# Mutating a minibinder against a STAS/SEC14 domain protein

The target is a STAS/SEC14 domain-containing protein from Thalassobacter.

Target sequence: MAIKYHEHATQPVFEIEVAGKITQADMDSVLPRLEAFLQRHGKVRMVEVIPTFEGFELSTIWEGIKFDVAHIRDIDRVAVVTDVGWIGGLTRALCRVSPLEIRVFDMADLEAARAWVEAP

Starting binder: NDDEEEEKIKKKYIKALAFLARREGGFVRIAGRLIIAALQSDSEKDVLKLTKNTAKLLKEKFPDDDEVKEFIDVLEDSFLELVRFAFKRRQ

Folding the sequences together gives this model.
Amino acid sequence: MAIKYHEHATQPVFEIEVAGKITQADMDSVLPRLEAFLQRHGKVRMVEVIPTFEGFELSTIWEGIKFDVAHIRDIDRVAVVTDVGWIGGLTRALCRVSPLEIRVFDMADLEAARAWVEAP
Amino acid sequence: NDDEEEEKIKKKYIKALAFLARREGGFVRIAGRLIIAALQSDSEKDVLKLTKNTAKLLKEKFPDDDEVKEFIDVLEDSFLELVRFAFKRRQ
Repeated sequence: MAIKYHEHATQPVFEIEVAGKITQADMDSVLPRLEAFLQRHGKVRMVEVIPTFEGFELSTIWEGIKFDVAHIRDIDRVAVVTDVGWIGGLTRALCRVSPLEIRVFDMADLEAARAWVEAP
Repeated sequence: NDDEEEEKIKKKYIKALAFLARREGGFVRIAGRLIIAALQSDSEKDVLKLTKNTAKLLKEKFPDDDEVKEFIDVLEDSFLELVRFAFKRRQ
């Protein structure tokens, strides 16, 4: 399974690990739990961990867009953790023009990313 | 006329960046997903359809939200042209 999902114990933070190719089955397994998490907390924070990236089914991009549209203002801090250079570069470029709480971390800094997302 | 086309594309890109610079993270995530699709997909048609469907969904969900209306304009005016240009350069 290319997507792993878990919730942090004490803060309204969810964590998704995306490795390899993302399929519709992966999205079907994760999205209902994520939607329930957002309904429980209203405003949440996210850690997205991308150790490798081997592509995606285009339908999964659409599923992600639908989720983001539904929750356009509900995720107020995002850490992207990856050594995949073009993903990190794209995210940094988007973050540089926006003062929003989105940061990129190398995989070696995963614990720092988790600490930052949980911080007040 | 590559120079004129590049200057037009640069203006579209600057417009998209100017919108994203002052917006909620959700707009940035949606834009990021569309950029990833454009970079990784072999089908211009599919990426254009994805972009148009995104704009349609935003119109349906947020008919009276001025910030969302501005994002829709960015998608329809700037991002569609950026996608067409990117695939044209690949040929």

None of these binders has been made or tested; all structures and binding effects are predictions.

## Step 1: L34→Y + L57→R

Q: How does the starting binder, the first template, respond when two leucines become tyrosine and arginine?

A: The variant comes out behind in the prediction. In helix 2, L34 rests against target I65, whereas Y34 finds no steady partner. In helix 3, R57 keeps leucine's contacts with target K66 and V69 but loses W62. Either loss of hydrophobic packing could be responsible, and the template stays.

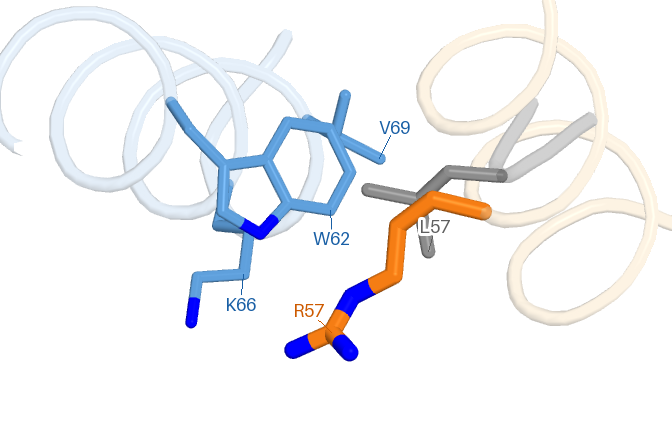
L57→R beside target W62, K66 and V69, with the old side chain gray, the new one orange and target residues blue. Throughout, dashed lines are the polar contacts of just the one model drawn; the description keeps to bonds found in a majority of the models.

## Step 2: Q40→E

Q: What happens when this helix 2 amide becomes an acid?

A: The prediction is about level, so the template keeps Q40. Glutamate, similar in shape to glutamine, still lies against target F56 and W86. It also reaches F53, with no clear benefit.

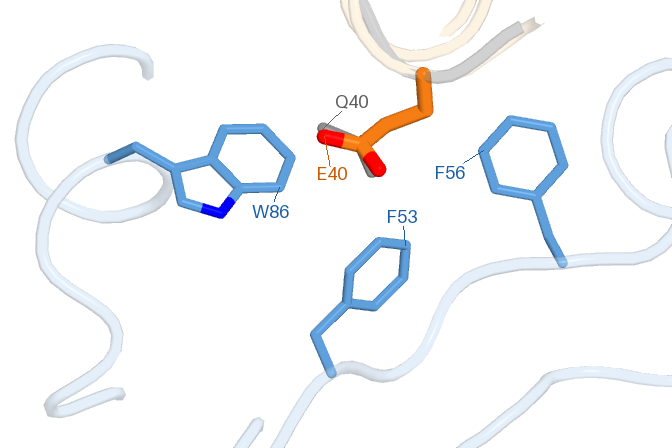
Q40→E with target F53, F56 and W86.

## Step 3: G25→P

Q: How does proline compare with glycine at the start of helix 2?

A: Proline comes out ahead in the prediction and enters the template. Glycine only grazes target I102, while proline sits against D76, V78, E101 and I102. Binder helix 1 also gains contact with target A93 and L94, though binder I36 loses target L90. The ring plausibly adds packing surface while restraining the backbone in a helix's first turn, where proline is well tolerated.

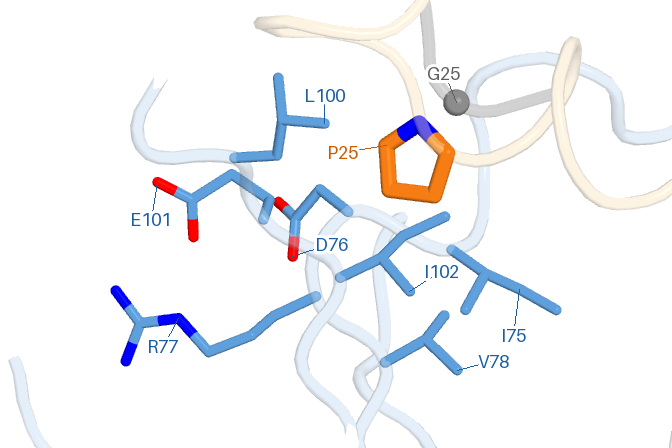
G25→P among target residues including D76, V78, E101 and I102.

## Step 4: P25→G + V28→L

Q: What if glycine returns while a nearby helix 2 valine grows to leucine?

A: This pair falls behind in the prediction and is dropped. L28 touches target L94 and I102, just as valine does. G25 gives up nearly all of proline's contacts, which makes it the likelier cause, although this step does not separate the mutations.

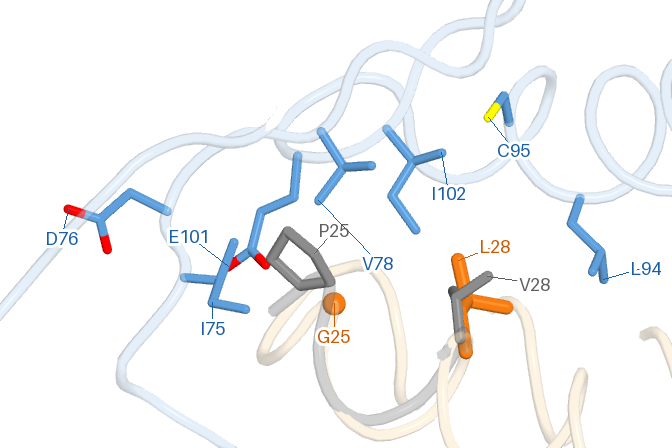
P25→G + V28→L near target D76, V78, L94, E101 and I102.

## Step 5: E24→D

Q: Does shortening the acid in the loop before helix 2 make a difference?

A: The two designs come out roughly even, and E24 stays. Both acids lie against target R73 and form a salt bridge with it, suggesting that either length can deliver the charge.

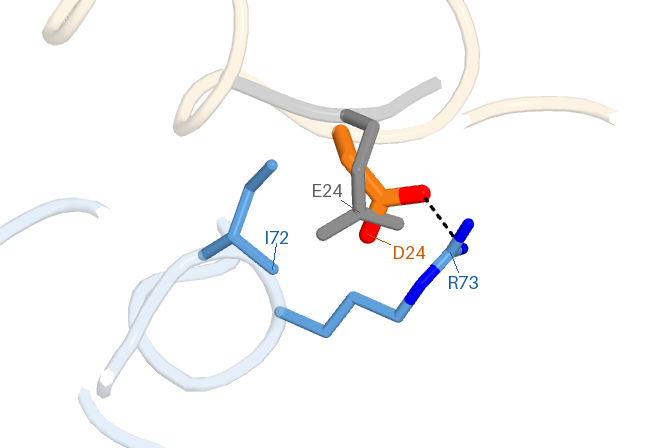
E24→D beside target I72 and R73.

## Step 6: A18→G

Q: What follows from removing a methyl group in helix 1?

A: The prediction hardly moves, and the template is unchanged. Alanine touches target V97, while glycine only brushes V97 and S98. This small contact appears to contribute little.

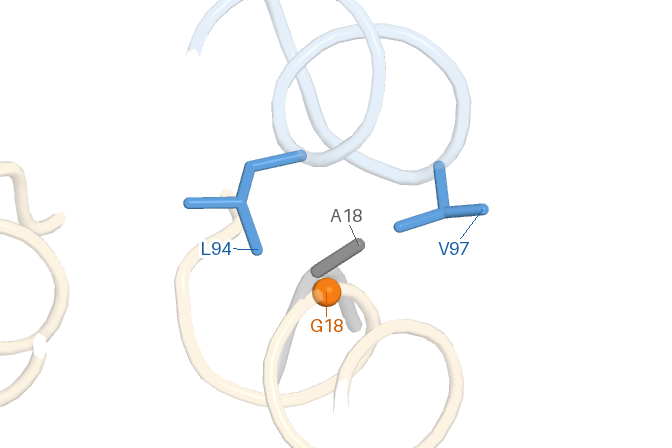
A18→G near target L94 and V97.

## Step 7: A21→M + I36→E

Q: How does the binder fare with a longer side chain in helix 1 and an acid in helix 2?

A: It comes out behind in the prediction, and neither mutation is kept. M21 reaches target L94, L100 and I102, where alanine scarcely meets L100. E36 stays against target F53 and F56, placing a charge on aromatic rings that probably suit isoleucine better. Binder D65 also loses its salt bridge to target R73. Either mutation could be at fault, and methionine's added contacts do not rescue the pair.

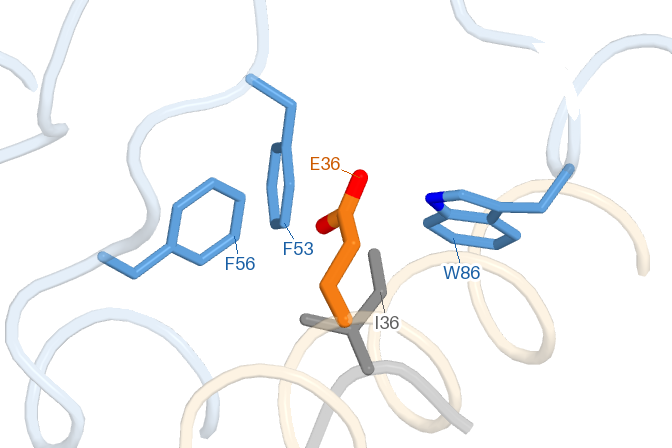
I36→E with target F53, F56 and W86.

## Step 8: R29→L + L39→K

Q: What happens when helix 2 loses a positive charge at one position and gains one at another?

A: The pair comes out ahead in the prediction and becomes the template. R29 forms a salt bridge with target D68 and a hydrogen bond to the backbone of H71, whereas L29 only skims D68 and I75. K39 leans on target W86, as leucine does, and binder A18 gains contact with target L94.

The contacts do not readily explain the gain, and neither mutation can be credited alone. A design can evidently lose a salt bridge and still improve.

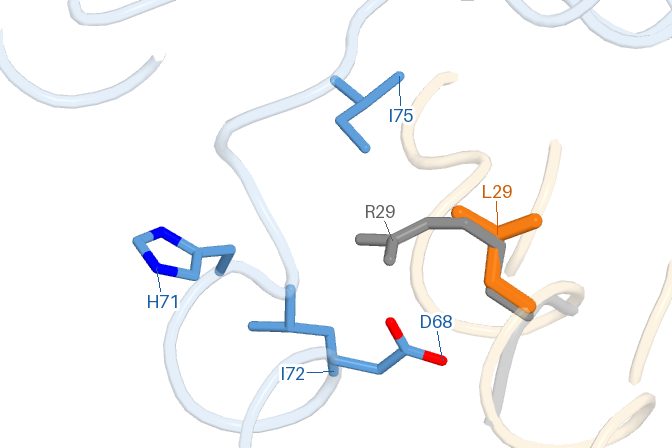
R29→L near target D68, H71, I72 and I75.

## Step 9: K45→E

Q: What is the effect of reversing a charge in helix 3?

A: The result is about a tie, so K45 remains. Neither side chain has a lasting contact with the target, which probably explains the indifference.

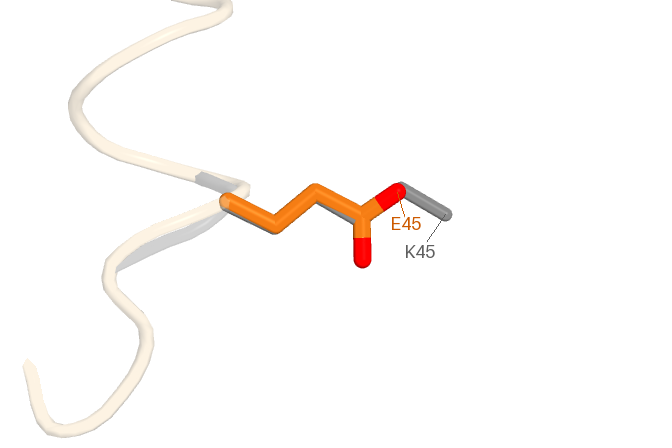
K45→E, with no target residue near enough to be drawn.

## Step 10: Q40→E + L75→F

Q: How does glutamate at position 40 do alongside a phenylalanine in helix 4?

A: Together they come out ahead in the prediction, and both are carried forward. Q40 touches target F56 and hydrogen-bonds to its backbone; E40 instead lies against F53, F56 and W86. Position 75 has no steady target contact before or after.

The binder also shifts on the target. Its I14, L17 and A18 leave target L94, while its L17, A21 and E24 meet target V97, S98 and I72, respectively. Since Q40→E alone is neutral on the starting template, the gain may reflect an indirect effect of F75 or the combination of mutations now present.

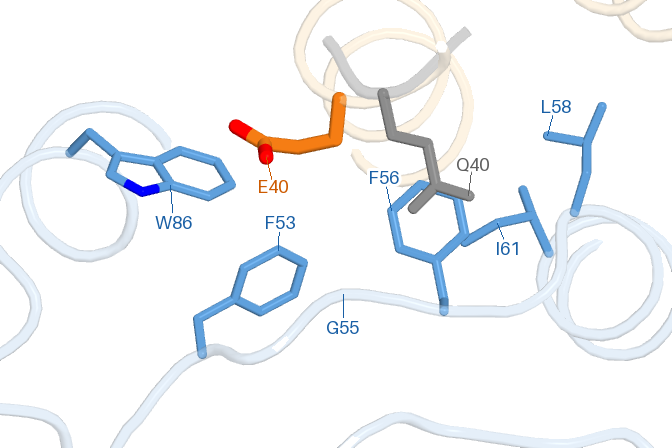
Q40→E among target residues including F53, F56 and W86.

## Step 11: E24→N

Q: What if the loop acid becomes a neutral amide?

A: The variant lands far behind in the prediction, and the template holds. E24 contacts target I72 and forms a salt bridge with R73. N24 still touches R73 and hydrogen-bonds to the I72 backbone, but the salt bridge is gone, as is the backbone hydrogen bond from binder P25 to target S98. Similarly sized aspartate is tolerated in step 5, on an earlier template, so lost charge is a likelier cause than lost length.

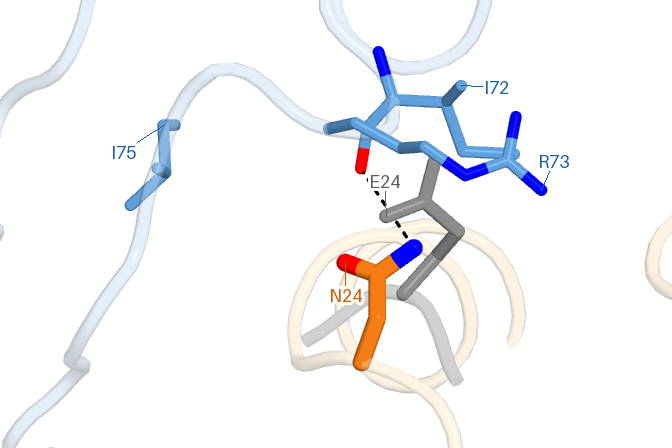
E24→N near target I72, R73 and I75, with the old binder laid onto the new pose.

## Step 12: I30→F + R33→Q

Q: How do an aromatic ring and an amide fare on neighboring turns of helix 2?

A: They come out behind in the prediction and are set aside. F30 keeps isoleucine's contacts with target V69 and I72 but trades D68 for I65. Q33 retains only target I65, losing arginine's salt bridge to D68 and hydrogen bond to the G64 backbone. Those polar losses are a plausible cause, though the ring's bulk may also matter.

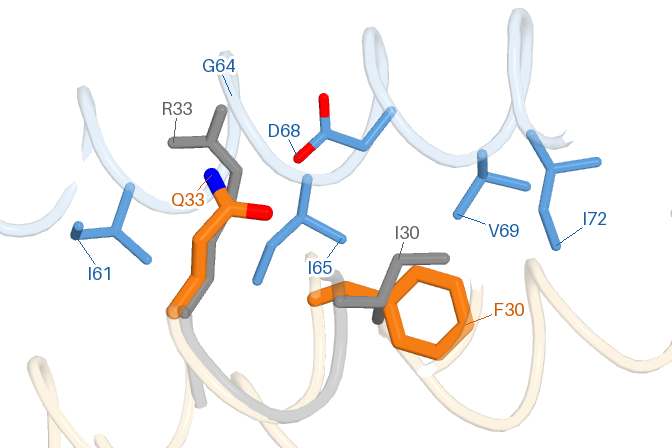
I30→F + R33→Q near target G64, I65, D68, V69 and I72.

## Step 13: L29→I

Q: Does exchanging this helix 2 leucine for its isomer change anything?

A: Isoleucine comes out behind in the prediction, so L29 stays. Both touch target L100, but binder R33 loses its hydrogen bond to target G64, and binder L50 loses target I61. Isoleucine branches closer to the backbone, which may alter how the helix sits; the direct contact offers no explanation.

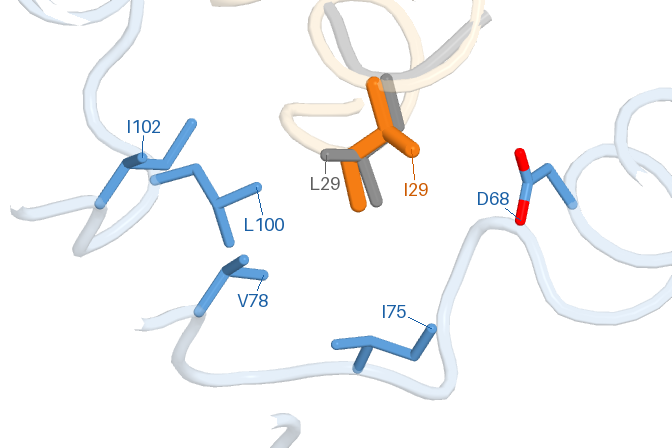
L29→I with target D68, I75, V78, L100 and I102.

## Step 14: P25→G

Q: What does glycine at position 25 do as a single mutation?

A: It puts the design behind in the prediction, and proline is retained. In the current pose, P25 nestles against target P99 and L100 and makes a backbone hydrogen bond to S98. Glycine has only faint contact with S98 and L100. As in step 3, but with different neighbors, the ring's packing and rigidity seem to help.

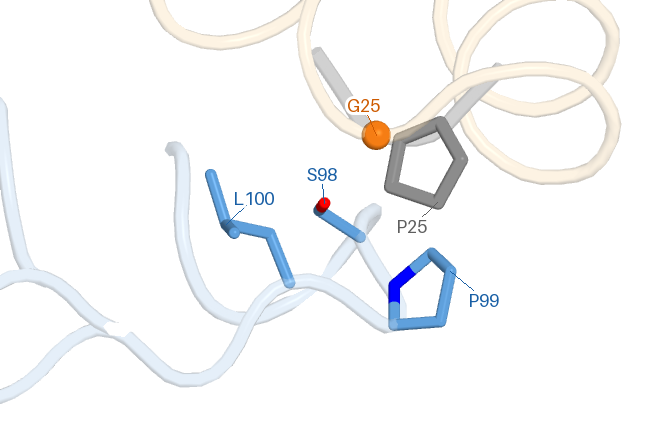
P25→G beside target S98, P99 and L100.

## Step 15: L50→M

Q: How does methionine compare with leucine at this helix 3 position?

A: Neither pulls ahead in the prediction, and the template keeps leucine. Methionine preserves the contacts with target I61, W62 and I65 and adds L58, while binder L57 loses target W62. The patch appears to accept either hydrophobic side chain.

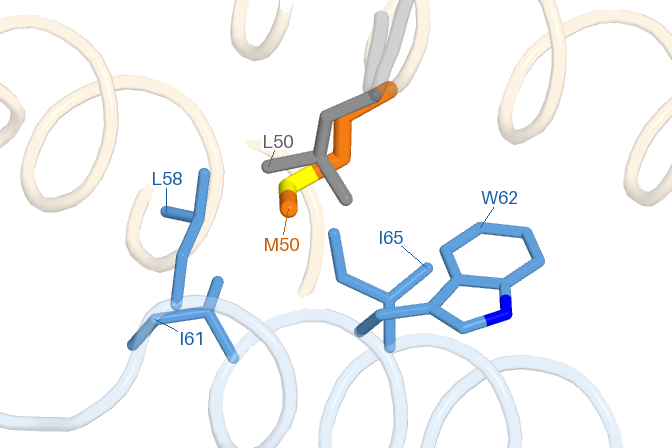
L50→M with target L58, I61, W62 and I65.

## Step 16: L50→K

Q: How does lysine compare at the same position?

A: Lysine comes out far behind in the prediction and is discarded. It still touches target I61 and W62 but loses I65, and binder L57 parts from target K66 and V69. Because the similarly long, flexible methionine is tolerated, the likely cost is placing a charge against a hydrophobic patch.

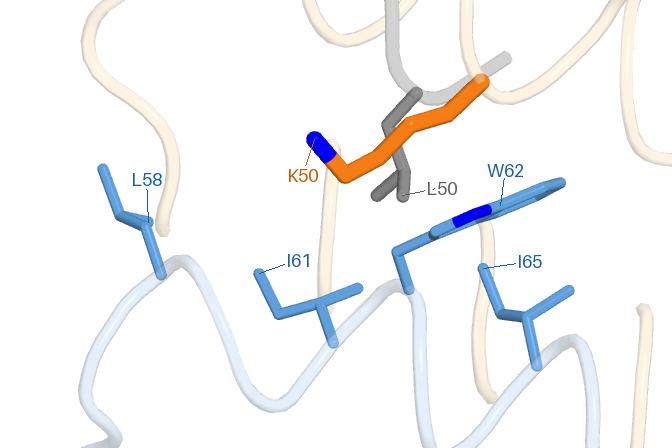
L50→K with target L58, I61, W62 and I65.

## The final design

The best design is the template from step 10, carrying G25→P + R29→L + L39→K + Q40→E + L75→F. It comes out far ahead of the starting binder in the prediction, and its interface is modelled with confidence.

Final binder: NDDEEEEKIKKKYIKALAFLARREPGFVLIAGRLIIAAKESDSEKDVLKLTKNTAKLLKEKFPDDDEVKEFIDVFEDSFLELVRFAFKRRQ

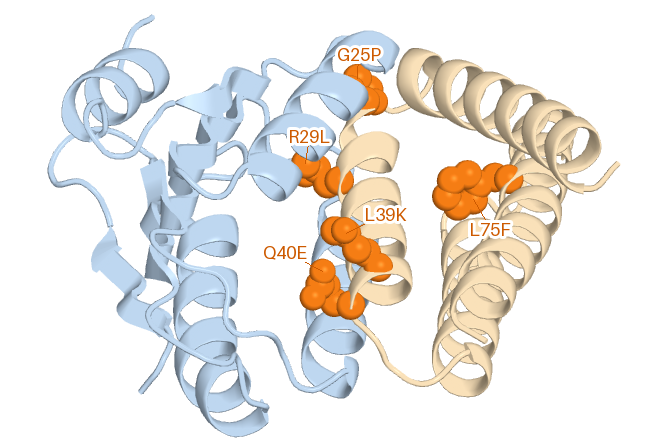
The whole final complex, with the target pale blue, the binder pale orange and side chains that differ from the start as orange spheres.

## What this target wants from a binder

The predictions favor a largely hydrophobic face on binder helices 2 and 3. Position 50 does best with a nonpolar side chain, leucine or methionine, against target I61, W62 and I65. Binder I30, L34 and L57 extend this face over target I65, V69 and I72, while binder I36 covers target F56, W86 and L90. The evidence for these four comes only from paired mutations.

The predictions also favor an acid at binder position 24 facing target R73, proline at 25 to begin helix 2, and leucine over isoleucine at 29. Arginine at 33, opposite target D68, is probably worth keeping. Binder L29 with K39, and E40 with F75, are favored as pairs, with individual shares unresolved.

The clearest changes to avoid, for predicted binding, are removing the charge at 24 and putting lysine at 50, followed by glycine at 25. Extra contacts alone are no assurance of a better prediction.